Q: A phenylalanine sits on a loop of the target, a Bacillales phospholipase/carboxylesterase. How does this 63-residue minibinder meet it?

Target: MQDTYYYEVKTPQNYDENKEYPILFAFHGIGHHEEFAWINFGGIMDDFIVVGVRGDMEYKNGYAYYHLEDFGKPDMETFDDCMKKMPAFIKDVIDEYPVDENHVYLGGFSQGAILSNALAMVMGDEIAGIVSMNGYVPEFLEERYGVKDVTHLDVFLSDGREDELFPPEVGRKNEKYFKEKGADVTYTTYETAHAVGDENKADVARWLLEKL

Starting binder: SFYDFFEGATPALEDAMHQLARPVFRGVSNEELDEIQKELSAKLSPEDQAKLKKFHDFLVANF

Modelled complex:
Amino acid sequence: MQDTYYYEVKTPQNYDENKEYPILFAFHGIGHHEEFAWINFGGIMDDFIVVGVRGDMEYKNGYAYYHLEDFGKPDMETFDDCMKKMPAFIKDVIDEYPVDENHVYLGGFSQGAILSNALAMVMGDEIAGIVSMNGYVPEFLEERYGVKDVTHLDVFLSDGREDELFPPEVGRKNEKYFKEKGADVTYTTYETAHAVGDENKADVARWLLEKL
Amino acid sequence: SFYDFFEGATPALEDAMHQLARPVFRGVSNEELDEIQKELSAKLSPEDQAKLKKFHDFLVANF
């Protein structure tokens, strides 16, 4: 419990502790914070327990989950630390709420998308699906951490067509990766840059709710 | 896109762009980044100075 993440939880309307709920853990981009969850996943908050997770490192006026060494290259010491701590944190939060463990979701943008991709591959059947917006799948995952069977996994991937950091060809590589691992992949692009627009948010909410 | 900045870049410009980007990944302020950009720019041709400035503005807008 110590050396964990600051987080905030919002529960659905008419919350009944005798009922089990789907849960989504929201991971922000570098330099952002836990309020990313309400800004981007507000459309599911009547139905999901939503967890906004703050990175444990400072970056400018916000936070990060790990440092960057270069473009597309995380600092491996802090990335390893995150990959060690985050699964335990997720399980601890799940234990504190009436969670339907068949509906545990991760959702992220940019650094948070990269983290969501990595966690889903290493946690396997503990994760039912992910929403991965404007990120990539690290090439070192299998060699460094090993990957689990994800044939059960539902994946929503999206990119901005004008995104100069993660252009759509990166997203098509991500789509190919998850499909080759047997996941059920939905891939969509939007007329945005490195950002999540209202249409993207609405599609994400609809997709998540359809899984229930 | 980010990759377009590096296509056809002179070795001096490419080196300057890497030196400018690394402090950004470490979270330096925009004020410090501006000073670093000016220092790196002073060593470049006028054409490469303009390209480094565009790259600087891209970093500020996206990080």
């Amino acid at each position: 419990m110590q050396d964990t993440y600051y987080y905030e939880v919002k529960t659905p309307q008419n919350y009944d502790e005798n009922k089990e709920y789907p849960i989504l853990f929201a991971f922000h981009g570098i330099g952002h914070h836990e309020e990313f969850a309400w800004i981007n996943f507000g459309g599911i908050m009547d139905d999901f327990i939503v967890v906004g997770v703050r990175g444990d490192m400072e970056y400018k006026n916000g936070y990060a989950y790990y440092h960057l060494e270069d473009f597309g290259k995380p600092d491996m010491e802090t990335f390893d630390d995150c990959m060690k701590k985050m699964p335990a944190f997720i399980k601890d939060v799940i234990d504190e709420y009436p969670v339907d463990e068949n509906h545990v979701y991760l959702g992220g943008f940019s650094q948070g998308a990269i983290l969501s991709n990595a966690l889903a591959m290493v946690m396997g059947d503990e994760i039912a699906g992910i929403v991965s917006m404007n990120g990539y799948v690290p090439e070192f995952l299998e060699e460094r951490y090993g990957v689990k069977d994800v044939t059960h996994l539902d994946v929503f991937l999206s990119d901005g067509r004008e995104d100069e950091l993660f252009p759509p060809e990166v997203g098509r590589k991500n789509e190919k990766y998850f499909k080759e691992k047997g996941a059920d992949v939905t891939y969509t692009t939007y007329e945005t840059a490195h950002a999540v627009g209202d249409e993207n948010k609405a599609d994400v909410a609809r997709w998540l709710l359809e899984k229930l | 896109s980010f990759y377009d900045f590096f296509e056809g870049a002179t070795p001096a410009l490419e080196d300057a762009m890497h030196q400018l980007a690394r402090p950004v990944f470490r979270g330096v302020s925009n004020e410090e980044l501006d000073e670093i950009q000016k220092e790196l720019s002073a060593k470049l041709s006028p054409e490469d100075q303009a390209k480094l400035k565009k790259f600087h503005d891209f970093l500020v807008a996206n990080f």

A: That residue, F71, lies against binder F2, F25 and F63. Nearby, the binder also reaches target Y59, K60, E164 and L165. All structures and outcomes here are computed predictions, and none has been confirmed by experiment.

Q: Can V24R with F63Q be regarded as beneficial for engaging the target?

A: No, the pair is predicted to be detrimental. Binder V24, in helix 1, hydrogen-bonds to target Y59 through its backbone, while terminal F63 rests on target F71 and L165 and makes a backbone hydrogen bond to K60. The variant has no reliable placement. Losing the ring may matter, but the replacements cannot be separated.

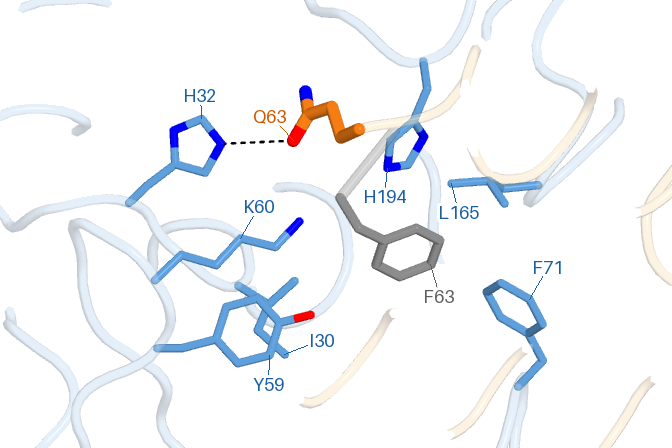
F63Q near target K60, F71 and L165, with the old side chain gray, the new one orange and target residues blue. In every panel, a dashed line is a polar contact in that particular model; the description keeps to bonds found in a majority of the models.

Q: If F5I and F63H were the only differences, would predicted binding remain the same?

A: No, it is predicted to decrease, and the binding mode becomes uncertain. Binder F5, in the opening loop, only grazes target E164. Histidine keeps a ring at 63 but is more polar, which may suit F71 and L165 poorly.

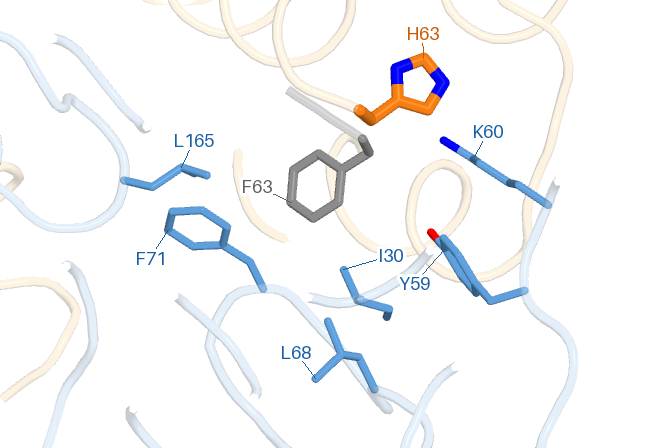
F63H beside target F71 and L165.

Q: Is the S1K, F25R variant expected to bind less well than the working design?

A: Yes, weaker binding is predicted, with no dependable pose. Binder S1 touches target E164, and F25, in helix 1, lies across L68, D70 and F71. Positive charges might seem apt near these acids, but arginine probably cannot supply the nonpolar face of F25.

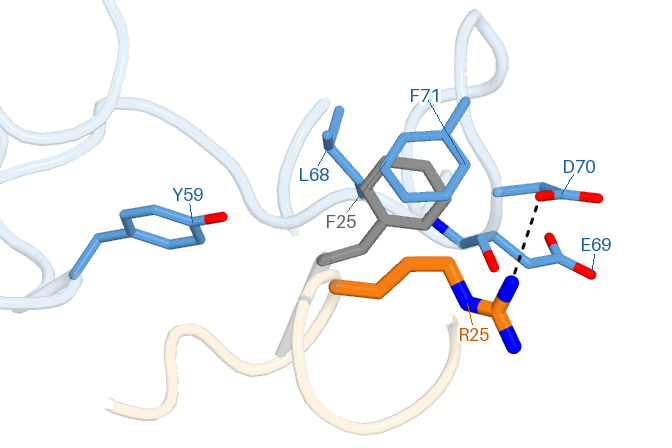
F25R beside target L68, D70 and F71.

Q: How would you characterise R26H with F63Q?

A: Predicted binding is impaired, and the docking is unresolved. Binder R26, in helix 1, merely brushes target Y59. F63Q has now appeared in two losing pairs, which casts suspicion on it without isolating it.

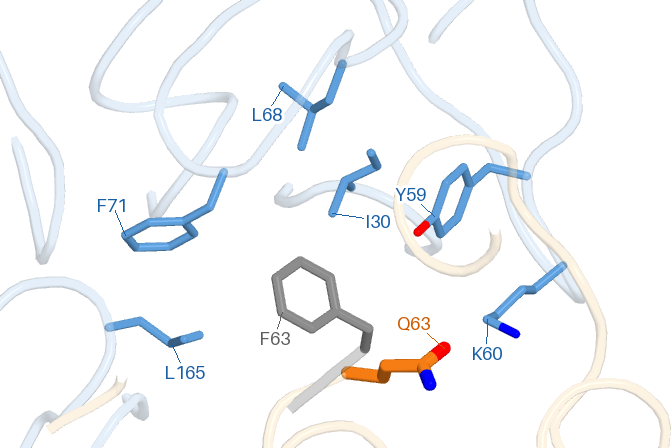
F63Q among target L68, F71 and L165.

Q: Are S1R, Y3F, G27F and N30W beneficial together?

A: No, they are predicted to be detrimental, leaving no trustworthy complex. In the binder, S1 touches target E164, Y3 has no steady partner, loop residue G27 skims Y59 and K60, and N30, in helix 2, hydrogen-bonds to K60. Bulky rings might crowd this edge or cost that bond.

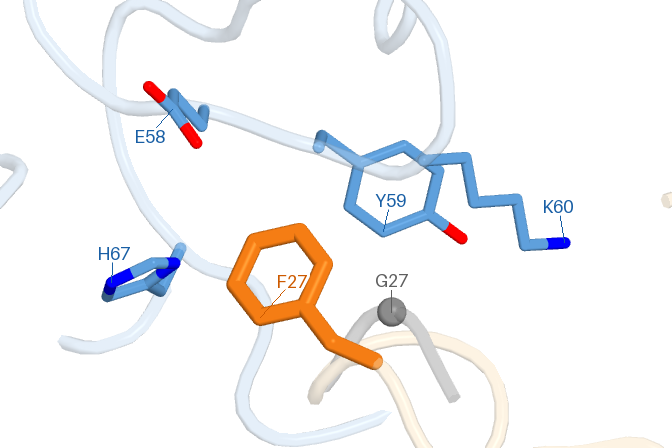
G27F near target Y59 and K60.

Q: With only F2Y and F63Y, would modelled binding stay the same?

A: No, it is expected to fall, and the binder's position is unclear. Both original rings contact target F71, and each gains a hydroxyl, which can be costly to bury without a partner. The starting sequence remains the working design.

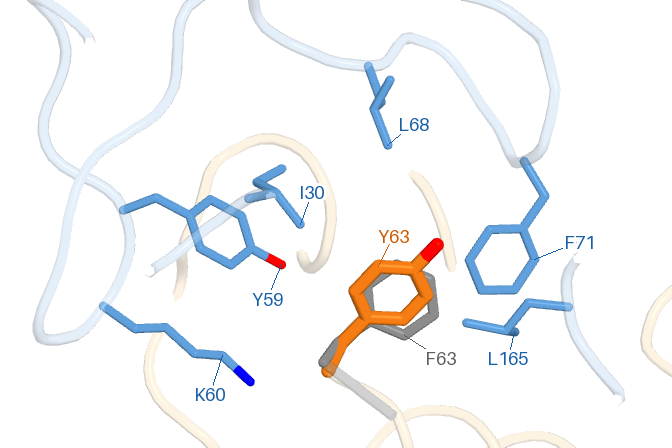
F63Y near target F71 and L165.

Q: Is the variant with F2Y alone predicted to bind less well?

A: No, better binding is expected, and this becomes the working design. Like F2, binder Y2 leans on target F71 and shares a backbone-to-backbone hydrogen bond with E164, so the contacts do not explain the gain. The comparison does pin the previous loss on F63Y.

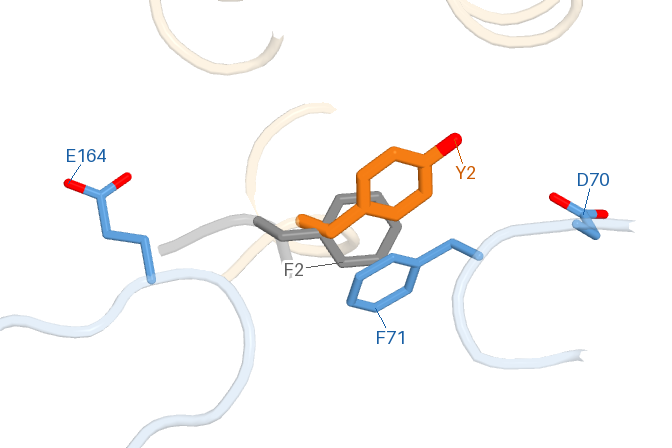
F2Y beside target F71 and E164.

Q: What is the outcome of N30H with N62Y?

A: Modelled binding is impaired, with no credible arrangement. Binder N30 hydrogen-bonds to target K60, and N62, in helix 3, touches L165. Both become larger rings, and this pair alone cannot show which is responsible.

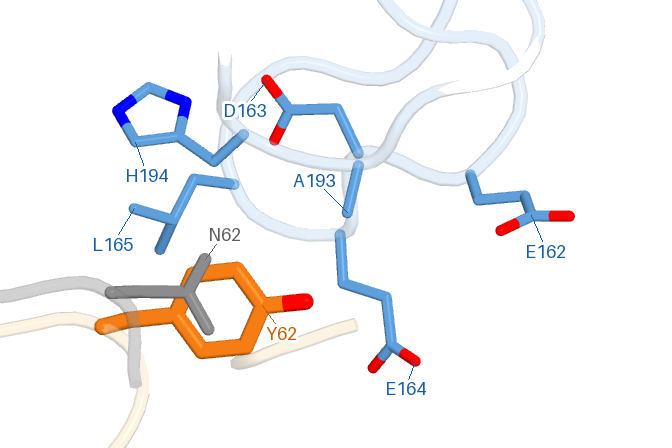
N62Y near target E164, L165 and H194.

Q: Can N62I with F63T be considered beneficial?

A: No, it is predicted to be detrimental, and the pose is in doubt. Both original residues touch target L165. Isoleucine adds nonpolar surface, but threonine is probably too small and polar to cover L165 and F71 as binder F63 does.

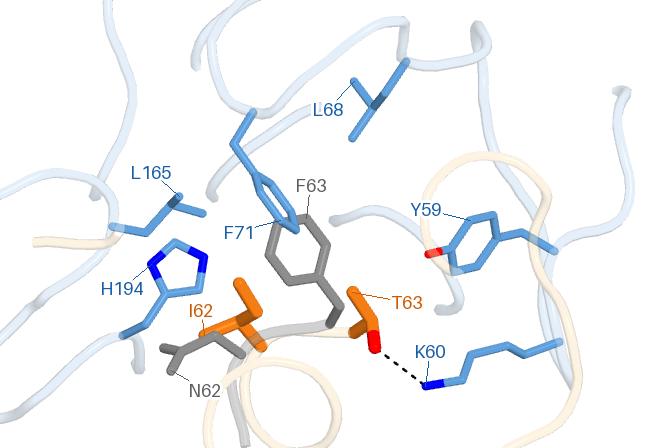
N62I and F63T near target F71, L165 and H194.

Q: If K51R and N62Y were the only differences, would computed binding be unchanged?

A: No, it is predicted to increase, and both enter the working design. Binder position 51, in helix 3, has no steady target contact before or after. Where N62 touches only L165, Y62 lies against target E164, L165 and H194 and hydrogen-bonds to the E164 backbone. Binder A21 and F58 also gain contact with F71, and F5 with E164. The tyrosine's reach is the likelier cause, though it is not isolated, and N30H now looks the likelier liability in the earlier pair.

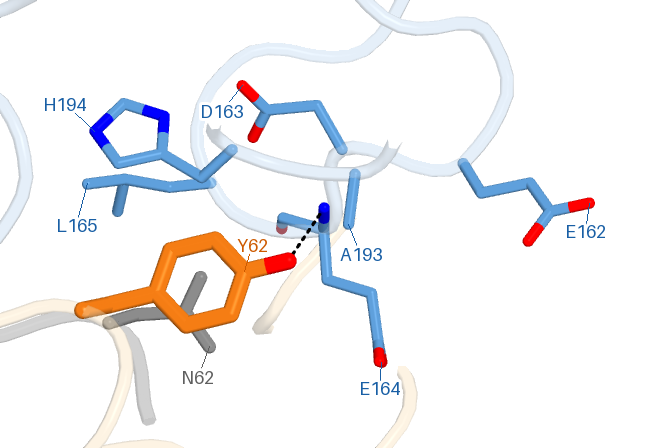
N62Y alongside target E164, L165 and H194.

Q: Is weaker binding predicted for F5Y with L33I?

A: No, comparable binding is expected, so neither is kept. Binder Y5 retains the contact of F5 with target E164 and adds a hydrogen bond, while position 33, in helix 2, has no lasting contact. Binder Y3 gains F71, but A21, F58 and L59 lose it, perhaps offsetting the new bond.

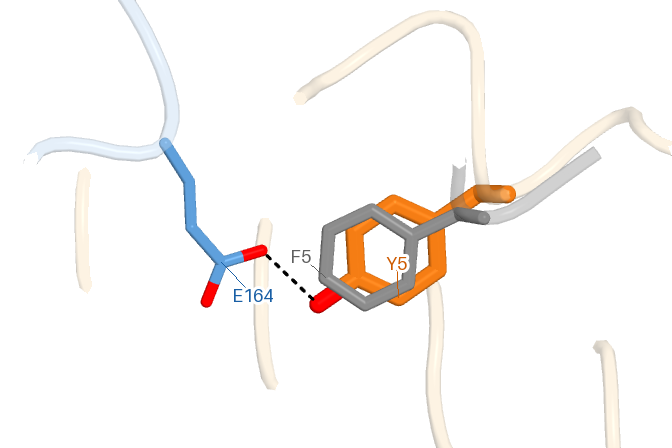
F5Y beside target E164.

Q: How would you characterise F5Y with V24T?

A: Predicted binding is essentially unchanged, and the working design stays. Binder Y5 hydrogen-bonds to target E164 in place of the packing by F5, and the same exchange around F71 recurs. T24 keeps the bond to Y59, as fits a backbone interaction and a similarly shaped side chain.

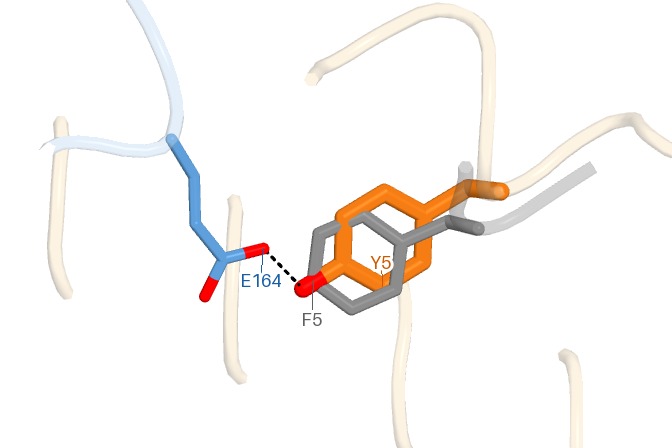
F5Y next to target E164.

Q: Are Y2L, Y3F, F5Y and V24T beneficial together?

A: Yes, they are predicted to be beneficial, and all are carried forward. Binder L2 keeps the F71 contact and E164 backbone bond, so position 2 apparently needs no ring. F3, like Y3, has no steady partner, Y5 both touches and hydrogen-bonds to E164, and T24 still bonds to Y59. Since F5Y with V24T is neutral, the gain seems to require Y2L, Y3F or both, which make the opening loop less polar.

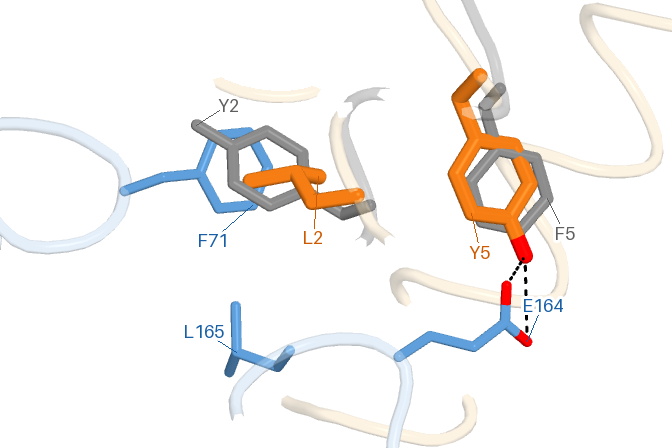
Y2L and F5Y near target F71, E164 and L165.

Q: With M17Q and F58A as the only differences, would modelled binding remain the same?

A: No, it is predicted to increase, giving a new working design. Binder position 17, in helix 1, has no steady contact either way. In helix 3, F58 rests on target F71 and E164, whereas A58 meets E164 and L165, and the pose shifts. Binder L2 and Y5 lose their hydrogen bonds to E164, and L2 gains G72, Y136 and F166. Removing the ring may let the binder settle differently, though M17Q could contribute.

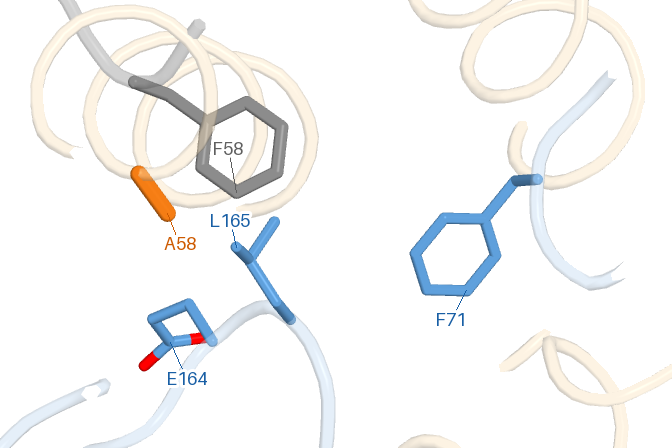
F58A near target F71, E164 and L165.

Q: Is the variant with F25Y, A58L, L59I and Y62F expected to bind less well?

A: Yes, far weaker binding is predicted, with no convincing pose. Binder F25 covers target L68, D70 and F71, A58 and L59 touch L165, and Y62 now lies against F109, L165 and H194. The variant adds a hydroxyl at 25, removes one at 62 and reshapes the surface facing L165. Any of these could disturb the fit.

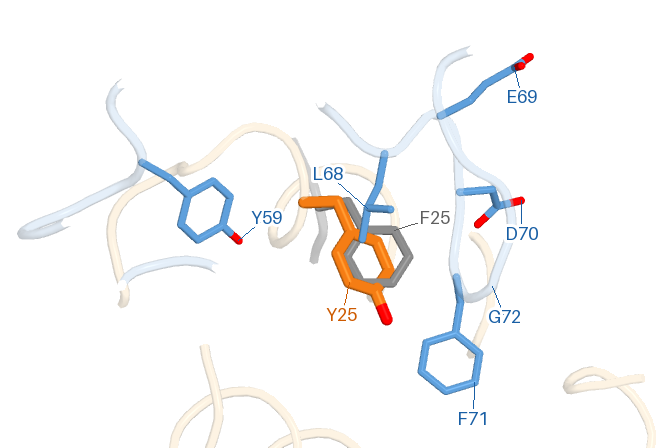
F25Y beside target L68, D70 and F71.

Q: Which design is best overall?

A: The one completed by M17Q and F58A. Its predicted binding is far better than the start's, and its interface is modelled with confidence.

Final binder: SLFDYFEGATPALEDAQHQLARPTFRGVSNEELDEIQKELSAKLSPEDQARLKKFHDALVAYF

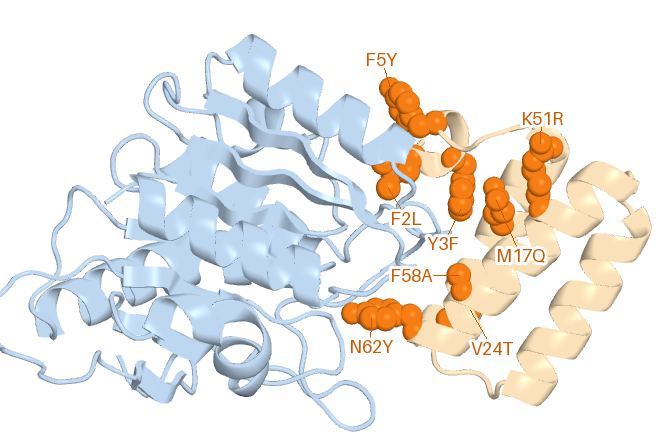
The final complex, with the target pale blue, the binder pale orange and side chains that differ from the start as orange spheres.

Q: What does this target want from a binder?

A: The predictions favor a nonpolar surround for target F71, supplied by binder L2, F3, F6, A21, F25 and F55. Target L165 takes binder F55, A58, L59 and Y62, with a small residue apparently suiting 58 and a tyrosine at 62 extending to F109 and H194. Phenylalanine is favored at 63, where it finally lies against target I30, Y59 and L68 and bonds through its backbone to K60.

Polar partners suit the acidic residues: binder H18 hydrogen-bonds to target D70, and R22 forms a salt bridge with it, though neither position is varied. Extra hydrogen bonds to E164 appear dispensable.

The predictions argue against more polar residues at 63, even tyrosine. They also discourage polar replacements at 25 and rings at 30, although that evidence comes only from combined replacements.